# A minibinder against a bacterial TerB family tellurite resistance protein

Target sequence: MISESAQRLKIMIEKAIEDHKITRDEYDQIIHIATEDGHIDRQEQVLLQQLQEMIENGMVKWGLR

Starting binder, 91 residues: DNEVSDNAVLAALLRVEIRIYQNPRDPRLARRLLRVLIREIKRLMPEIRREYRDFIRDILRRLRRNPRFSPEVKDVFAEFERVVDEELAAD

Modelled complex:
């Protein structure tokens, strides 16, 4: 069973990466959703690792401005 | 290229935050992870370094308010709020 927070996290990540950029606000929202229960569950960990890999390989870029 | 360097640090920040949340009672791990992250940020262009200083300071303040973390880990967050201001400042 997929947790409600994992579902919301997946949706938020998909929305944030549509334009191949992640902003500070999107990063904060992603972390907030992943940690609002006080821990990062297994599915959330996989989703965040996928995002981390996309950032590291340049598929998603940091939009600090 | 600033975007490439900035992406590597953002990926590291995400990894550090995940590991900190997974180890809420381990102040030595938290200190080690934050020290490595600050070293990487110090290598960035001054403008980018200042933006990360402000971003990480806000993250550490949020972490300090989270009751999940042990007092010892929260002490590390408070220590690193000062470290960020001192070591990433352009004074």
């Amino acid at each position: 069973m997929i947790s409600e927070s994992a579902q919301r996290l997946k949706i938020m990540i998909e929305k944030a990466i549509e334009d191949h950029k992640i902003t500070r606000d999107e990063y904060d929202q992603i972390i907030h959703i992943a940690t609002e229960d006080g821990h990062i569950d297994r599915q959330e960990q996989v989703l965040l690792q996928q995002l981390q890999e996309m950032i590291e390989n340049g598929m998603v870029k940091w939009g600090l401005r | 290229d600033n975007e490439v360097s900035d992406n590597a640090v953002l990926a590291a920040l995400l990894r550090v935050e995940i590991r900190i949340y997974q180890n809420p009672r381990d102040p030595r791990l938290a200190r080690r992870l934050l020290r490595v992250l600050i070293r990487e940020i110090k290598r960035l262009m001054p403008e980018i370094r200042r933006e990360y200083r402000d971003f990480i300071r806000d993250i550490l303040r949020r972490l300090r308010r989270n009751p999940r973390f042990s007092p010892e880990v929260k002490d590390v967050f408070a220590e690193f709020e000062r470290v960020v201001d001192e070591e990433l400042a352009a004074d």

The site on the TerB family protein was mostly helical. Target Y27, I31, L48, L51 and I55 offered a hydrophobic surface, joined by W62 on a strand, a loop at G38 to I40, and charges at R24, E56 and K61. The binder engaged it mainly through helices 1 and 3. All structures and effects on binding were computed, not measured. Each variant was made from the best design so far, the incumbent.

1. Q22->N + I48->M altered a glutamine hydrogen-bonded to target Q45 and an isoleucine that grazed target L64. The variant was predicted to be neither stronger nor weaker than the starting design, which stayed. N22 lost the bond while M48 rested against target L64, so the changes may have been minor or offsetting.

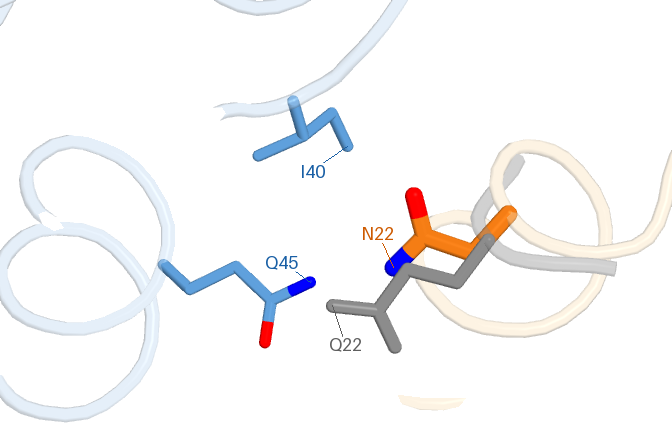
Q22->N beside target I40 and Q45, with the old side chain gray, the new one orange and target residues blue. These views use one predicted model apiece and draw its polar contacts as dashes; some don't hold up in repeat predictions, and the text doesn't count them.

2. N7->S + A11->L + R15->L + E17->R changed helix 1. N7 had hydrogen-bonded to the target backbone at I55, V60 and W62; A11 had touched target I55 and E56, R15 had paired with target E56, and E17 had bonded to target Y27. Relative to the incumbent, the mutations made the predicted interaction far weaker. No reliable pose emerged, possibly because so much polar anchoring changed at once.

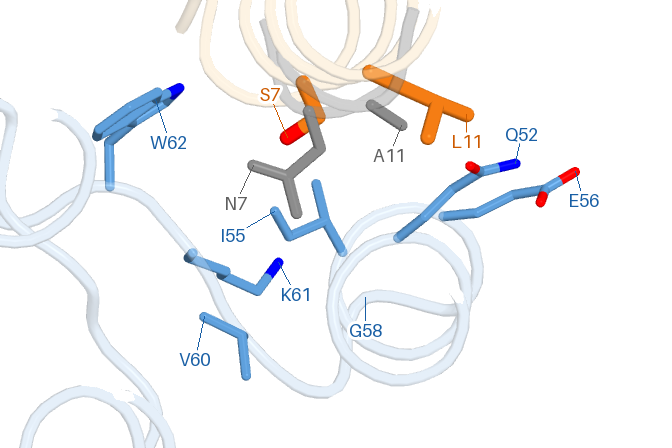
N7->S and A11->L with target I55, E56, V60 and W62.

3. D6->N + L10->Q + A11->F + F55->Y replaced residues that together covered target Y27, I55 and W62. In the prediction, this variant bound far less strongly than the incumbent. Its placement was uncertain; a polar glutamine on hydrophobic surface or crowding at position 11 could have contributed.

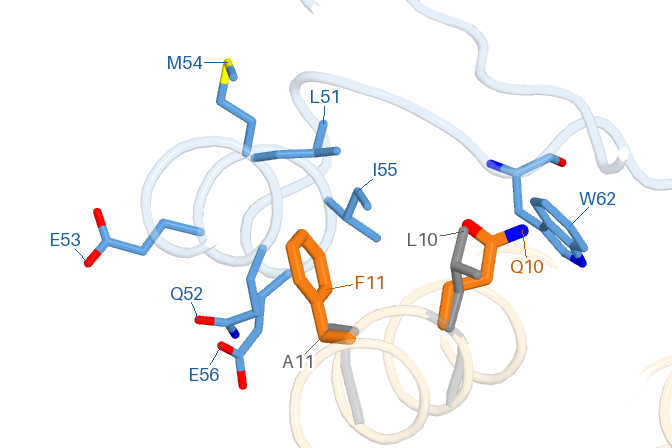
L10->Q and A11->F laid onto the earlier design's pose, near target I55, E56 and W62.

4. Y52->W exchanged a helix 3 tyrosine that hydrogen-bonded to target W62 and lay against target W62 and L64. The variant was the stronger predicted binder and became the incumbent. The tryptophan kept only the packing with target W62. A broader ring may have fitted that aromatic neighbour better, though the contacts alone did not explain the gain.

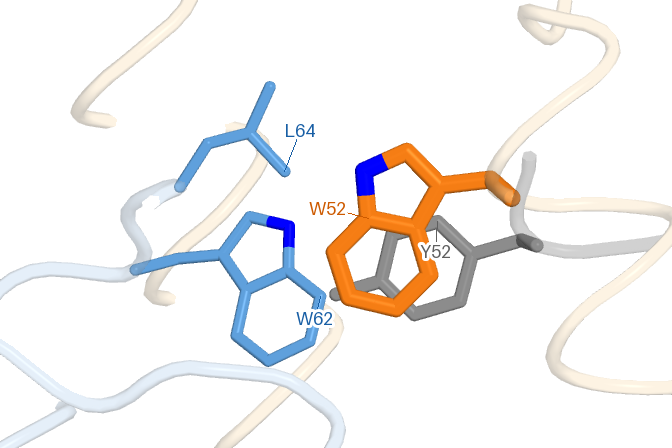
Y52->W with target W62 and L64.

5. D6->N + L10->M + D58->S + R68->K involved the contacts of D6 and L10 with target W62, D58's salt bridge to target R24, and R68's hydrogen bond to the target G38 backbone. The mutations made the modelled interaction weaker than the incumbent's. N6 and M10 kept the old partners, S58 made only a hydrogen bond, and K68 merely touched the loop. No single cause could be separated.

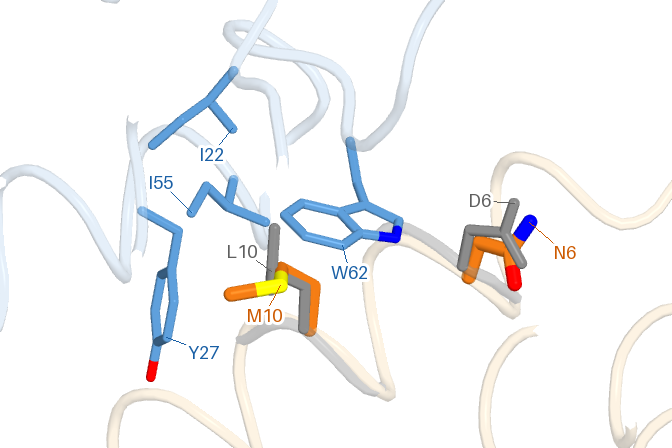
L10->M and D6->N near target Y27, I55 and W62.

6. L10->M + A11->K + I18->V + Y21->T ran along helix 1, where L10 had met target Y27, I55 and W62, A11 target E56, and both I18 and Y21 target I40. This variant was expected to bind far less strongly than the incumbent. K11 gained a salt bridge to target E56, but hydrogen bonds to target V60, Y27 and Q45 disappeared, suggesting a less well seated helix.

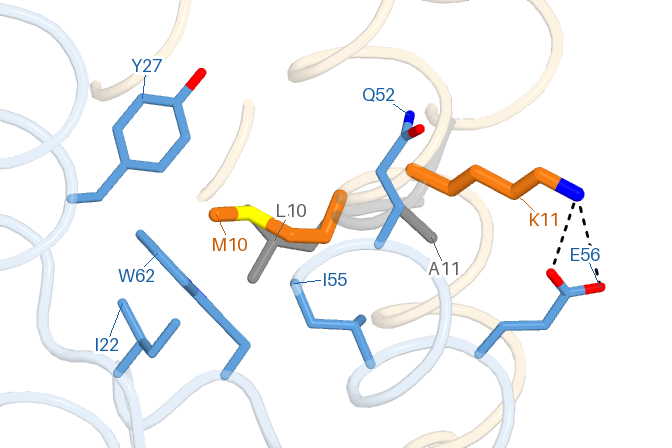
L10->M and A11->K with target Y27, I55, E56 and W62.

7. N7->M + L10->K + A11->W + F55->M replaced the backbone-binding asparagine, the alanine beside target E56, and residues covering target Y27 and W62. The variant was computed to be a far weaker binder than the incumbent. It had no dependable pose, plausibly because methionine cannot reproduce an amide's hydrogen bonds and lysine is costly to bury.

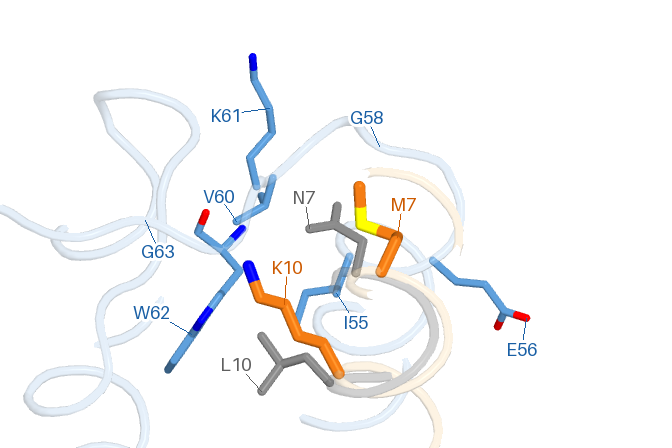
L10->K and N7->M overlaid on the earlier design's pose, with target I55, V60 and W62.

8. A11->H + L14->W + I18->L + F55->Y changed the packing on target E56, L51, L48 and W62, respectively, among other neighbours. Relative to the incumbent, the predicted interaction became far weaker. H11 hydrogen-bonded to target Q52 and E56, Y55 bonded to target D28, and W14 reached target L48. Binder N7, however, lost hold of target I55, as though added bulk had displaced it.

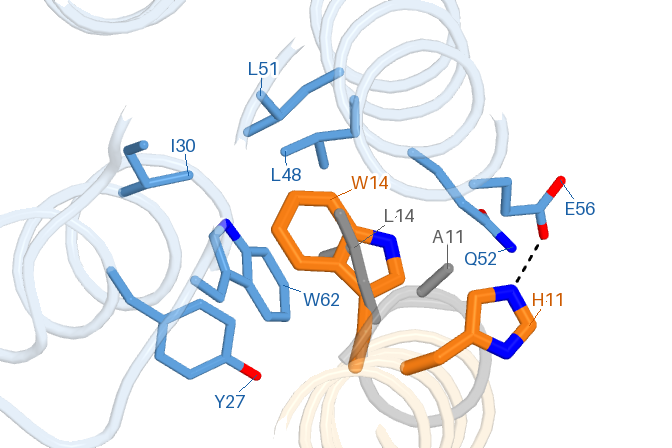
L14->W and A11->H among target Y27, L48, L51, Q52 and E56.

9. D6->V + L10->R + A11->Y + L13->A altered residues lying against target Y27, I55, E56 and W62. As modelled, the variant bound far less strongly than the incumbent. It could not be placed with confidence; a charge at position 10 and a ring at 11 were plausible liabilities.

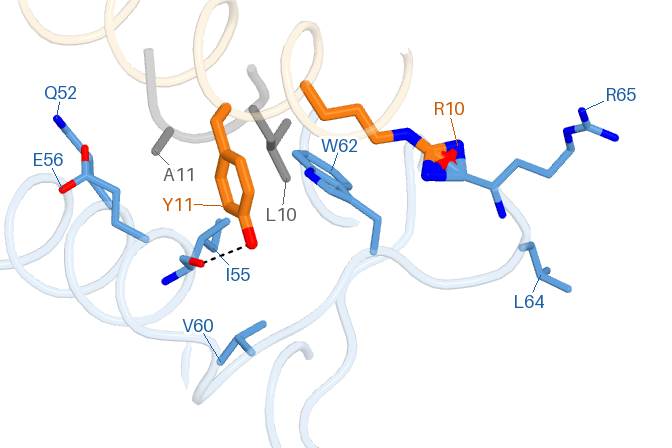
L10->R and A11->Y near target I55, E56 and W62.

10. L10->W + R15->Q exchanged the leucine among target Y27, I55 and W62 and the arginine paired with target E56. The variant was a far weaker predicted binder than the incumbent. Q15 touched target Q52 and made no salt bridge, while W10 traded target I55 for L64. Binder W52 and F55 both lost target W62, suggesting that the new ring crowded them out.

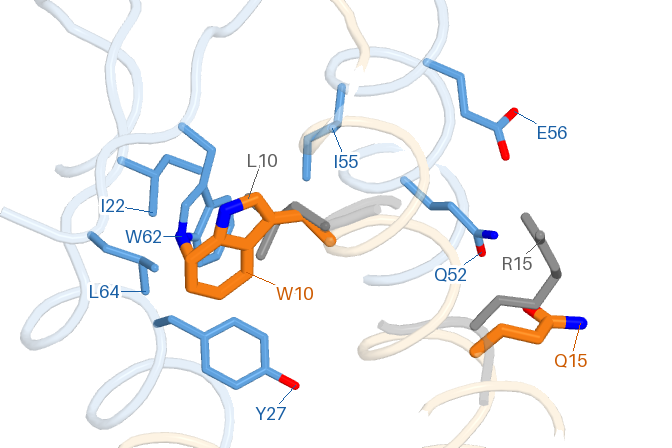
L10->W and R15->Q with target Y27, Q52, E56, W62 and L64.

11. E3->R + N7->V + A11->I + F55->Y involved E3's salt bridge to target K61, N7's bonds to the target backbone, and packing on target E56, Y27 and W62. The mutations made the computed interaction far weaker than the incumbent's. The binder shifted, R3 lay near the like-charged target R65, V7 only brushed target I55, and Y55 left the target's aromatic rings to bond with its D28. Repulsion and lost anchoring probably both contributed.

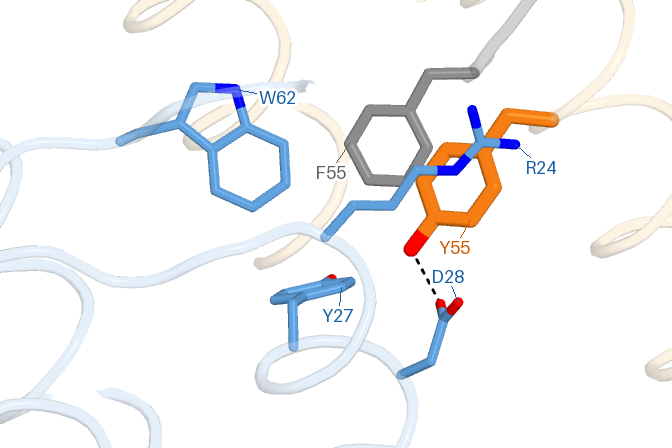
F55->Y with target R24, Y27, D28 and W62.

12. In E3->D + L10->A + I18->M + A90->P, E3 had paired with target K61, L10 had met target Y27, I55 and W62, and I18 target I40 and L48; A90 had no lasting contact. This variant was predicted to bind more strongly than the incumbent and replaced it. D3 kept the salt bridge, A10 touched only target W62, and M18 only target L48. Binder N7 and A11 newly reached target K61 and Q52, respectively, so the small alanine may have let the helix settle, although its effect was not isolated.

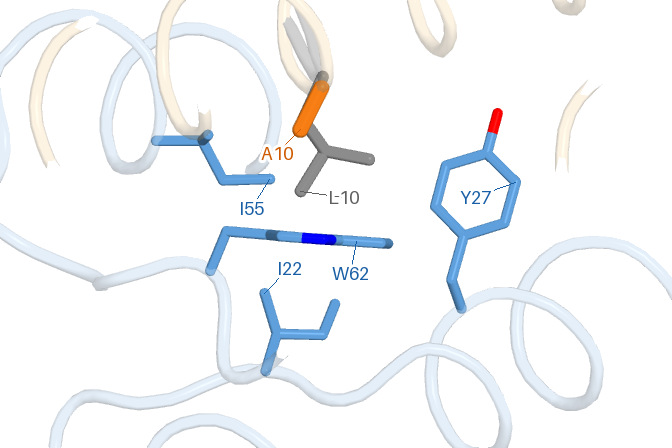
L10->A with target I22, Y27, I55 and W62.

13. D6->N + R68->A changed an aspartate against target W62 and an arginine that bonded to the target G38 backbone and touched target H39. The variant was the stronger binder in the prediction, and both mutations were carried forward. N6 still met target W62, A68 simply touched target G38, and binder M18 gained target Q49. Salt bridges to target R24 and D28 were lost, leaving the improvement without a clear explanation.

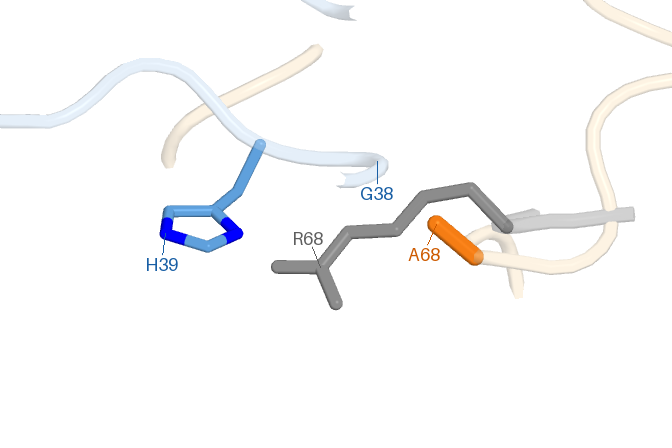
R68->A beside target G38 and H39.

14. N6->F + M18->R + R19->L + I59->V replaced N6 on target W62, M18 on target L48 and Q49, and residues with little or no contact. Relative to the incumbent, they made the modelled interaction far weaker. R18 hydrogen-bonded to target Q45 and Q52, but binder E17 lost its bond to target Y27. Placing a charge against target L48 may have cost more than the new bonds returned.

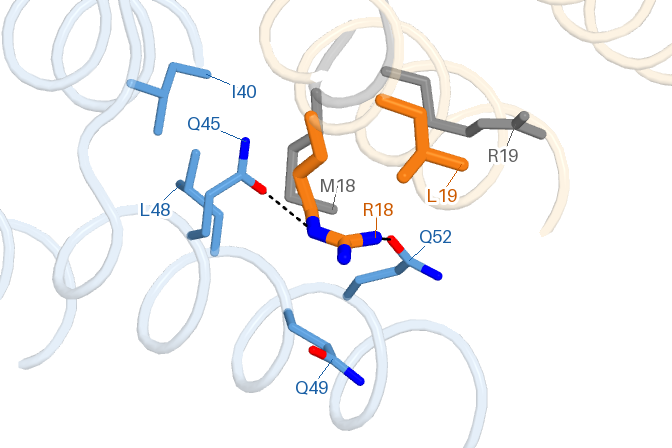
M18->R and R19->L with target Q45, L48, Q49 and Q52.

15. A10->P + A11->L + E51->M + R62->L altered the alanines facing target W62, Q52 and E56, and helix 3 residues that skimmed target R24, D28 and I31. The variant was expected to bind far less strongly than the incumbent. No trustworthy pose was found; proline probably disturbed helix 1, and leucine may have crowded the next position.

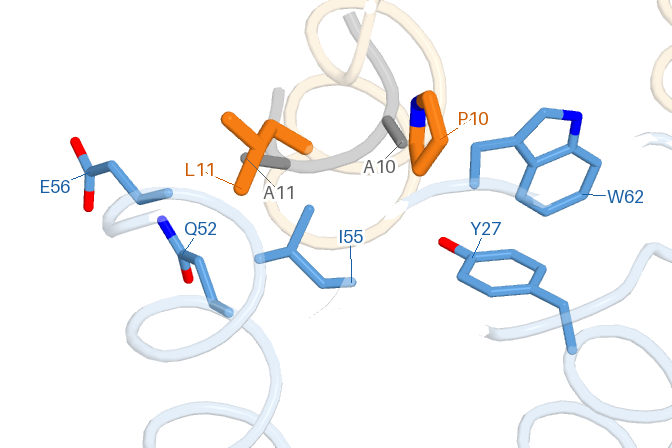
A11->L and A10->P near target Q52, I55, E56 and W62.

16. D3->Q + L14->T + W52->I + F55->E replaced the partner of target K61, the leucine on target Y27, L51 and Q52, and the rings against target W62. The variant was computed to be far weaker than the incumbent. Its binding geometry was unresolved, consistent with the removal of much hydrophobic surface.

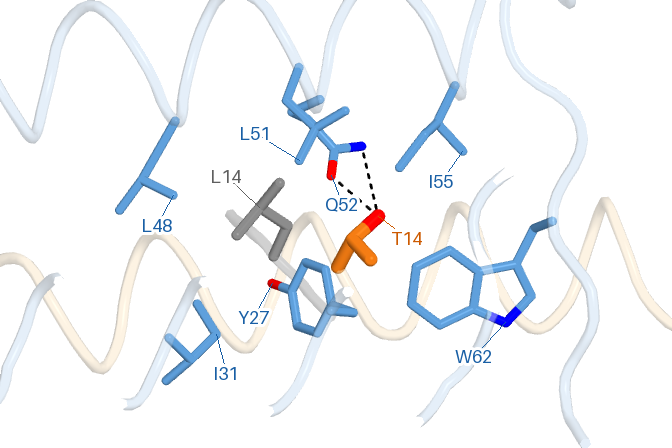
L14->T among target Y27, L48, L51 and Q52.

17. I38->V shortened a helix 2 residue with no persistent target contact. It made the predicted interaction neither stronger nor weaker, and the incumbent stayed. The valine also lay outside the interface, which probably explained the indifference.

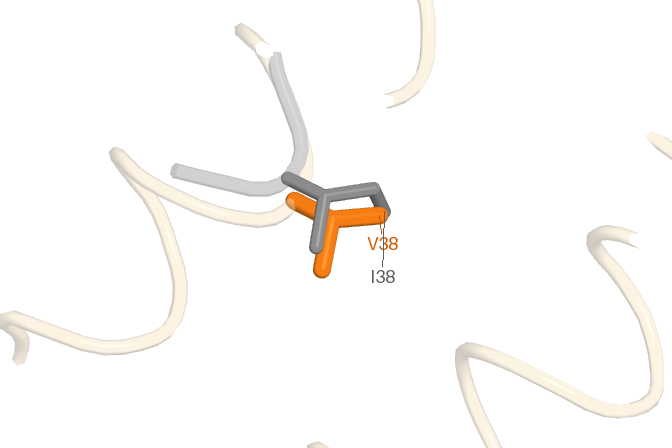
I38->V, with no target residue near enough to be drawn.

The best design was variant 13, predicted to bind far more strongly than the start, with a confidently modelled interface. It carried E3->D + D6->N + L10->A + I18->M + Y52->W + R68->A + A90->P.

Final binder: DNDVSNNAVAAALLRVEMRIYQNPRDPRLARRLLRVLIREIKRLMPEIRREWRDFIRDILRRLRRNPAFSPEVKDVFAEFERVVDEELAPD

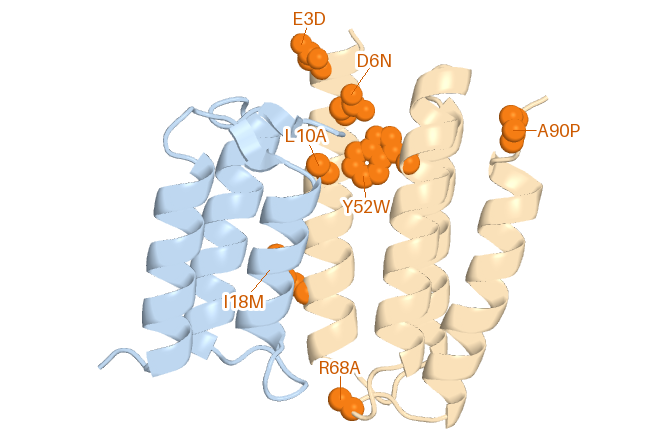
The final complex, with the target pale blue, the binder pale orange and side chains that differ from the start as orange spheres.

The predictions favored a binder whose N7 amide bonded to the target backbone at I55, V60 and W62, whose aromatic W52 and F55 lay against target W62, and whose hydrophobic L13, L14, M18 and Y21 covered target Y27, L51, L48 and I40. Around this core, binder D3 and R15 paired with target K61 and E56, and binder E17 hydrogen-bonded to target Y27. Alanine suited binder positions 10 and 11, while the hydrogen bonds from positions 22 and 68 appeared dispensable. Only tryptophan at position 52 produced a predicted gain as a lone mutation.

The predictions disfavored variants that replaced binder N7, L14, R15 or F55, enlarged A11, put a polar, charged, aromatic or proline residue at position 10, or placed a charge at 18. These warnings all came from combined mutations, so the blame for each remained uncertain. Added hydrogen bonds and salt bridges repeatedly failed to improve predicted binding when helix 1 lost its existing bonds to the target backbone or to target Y27.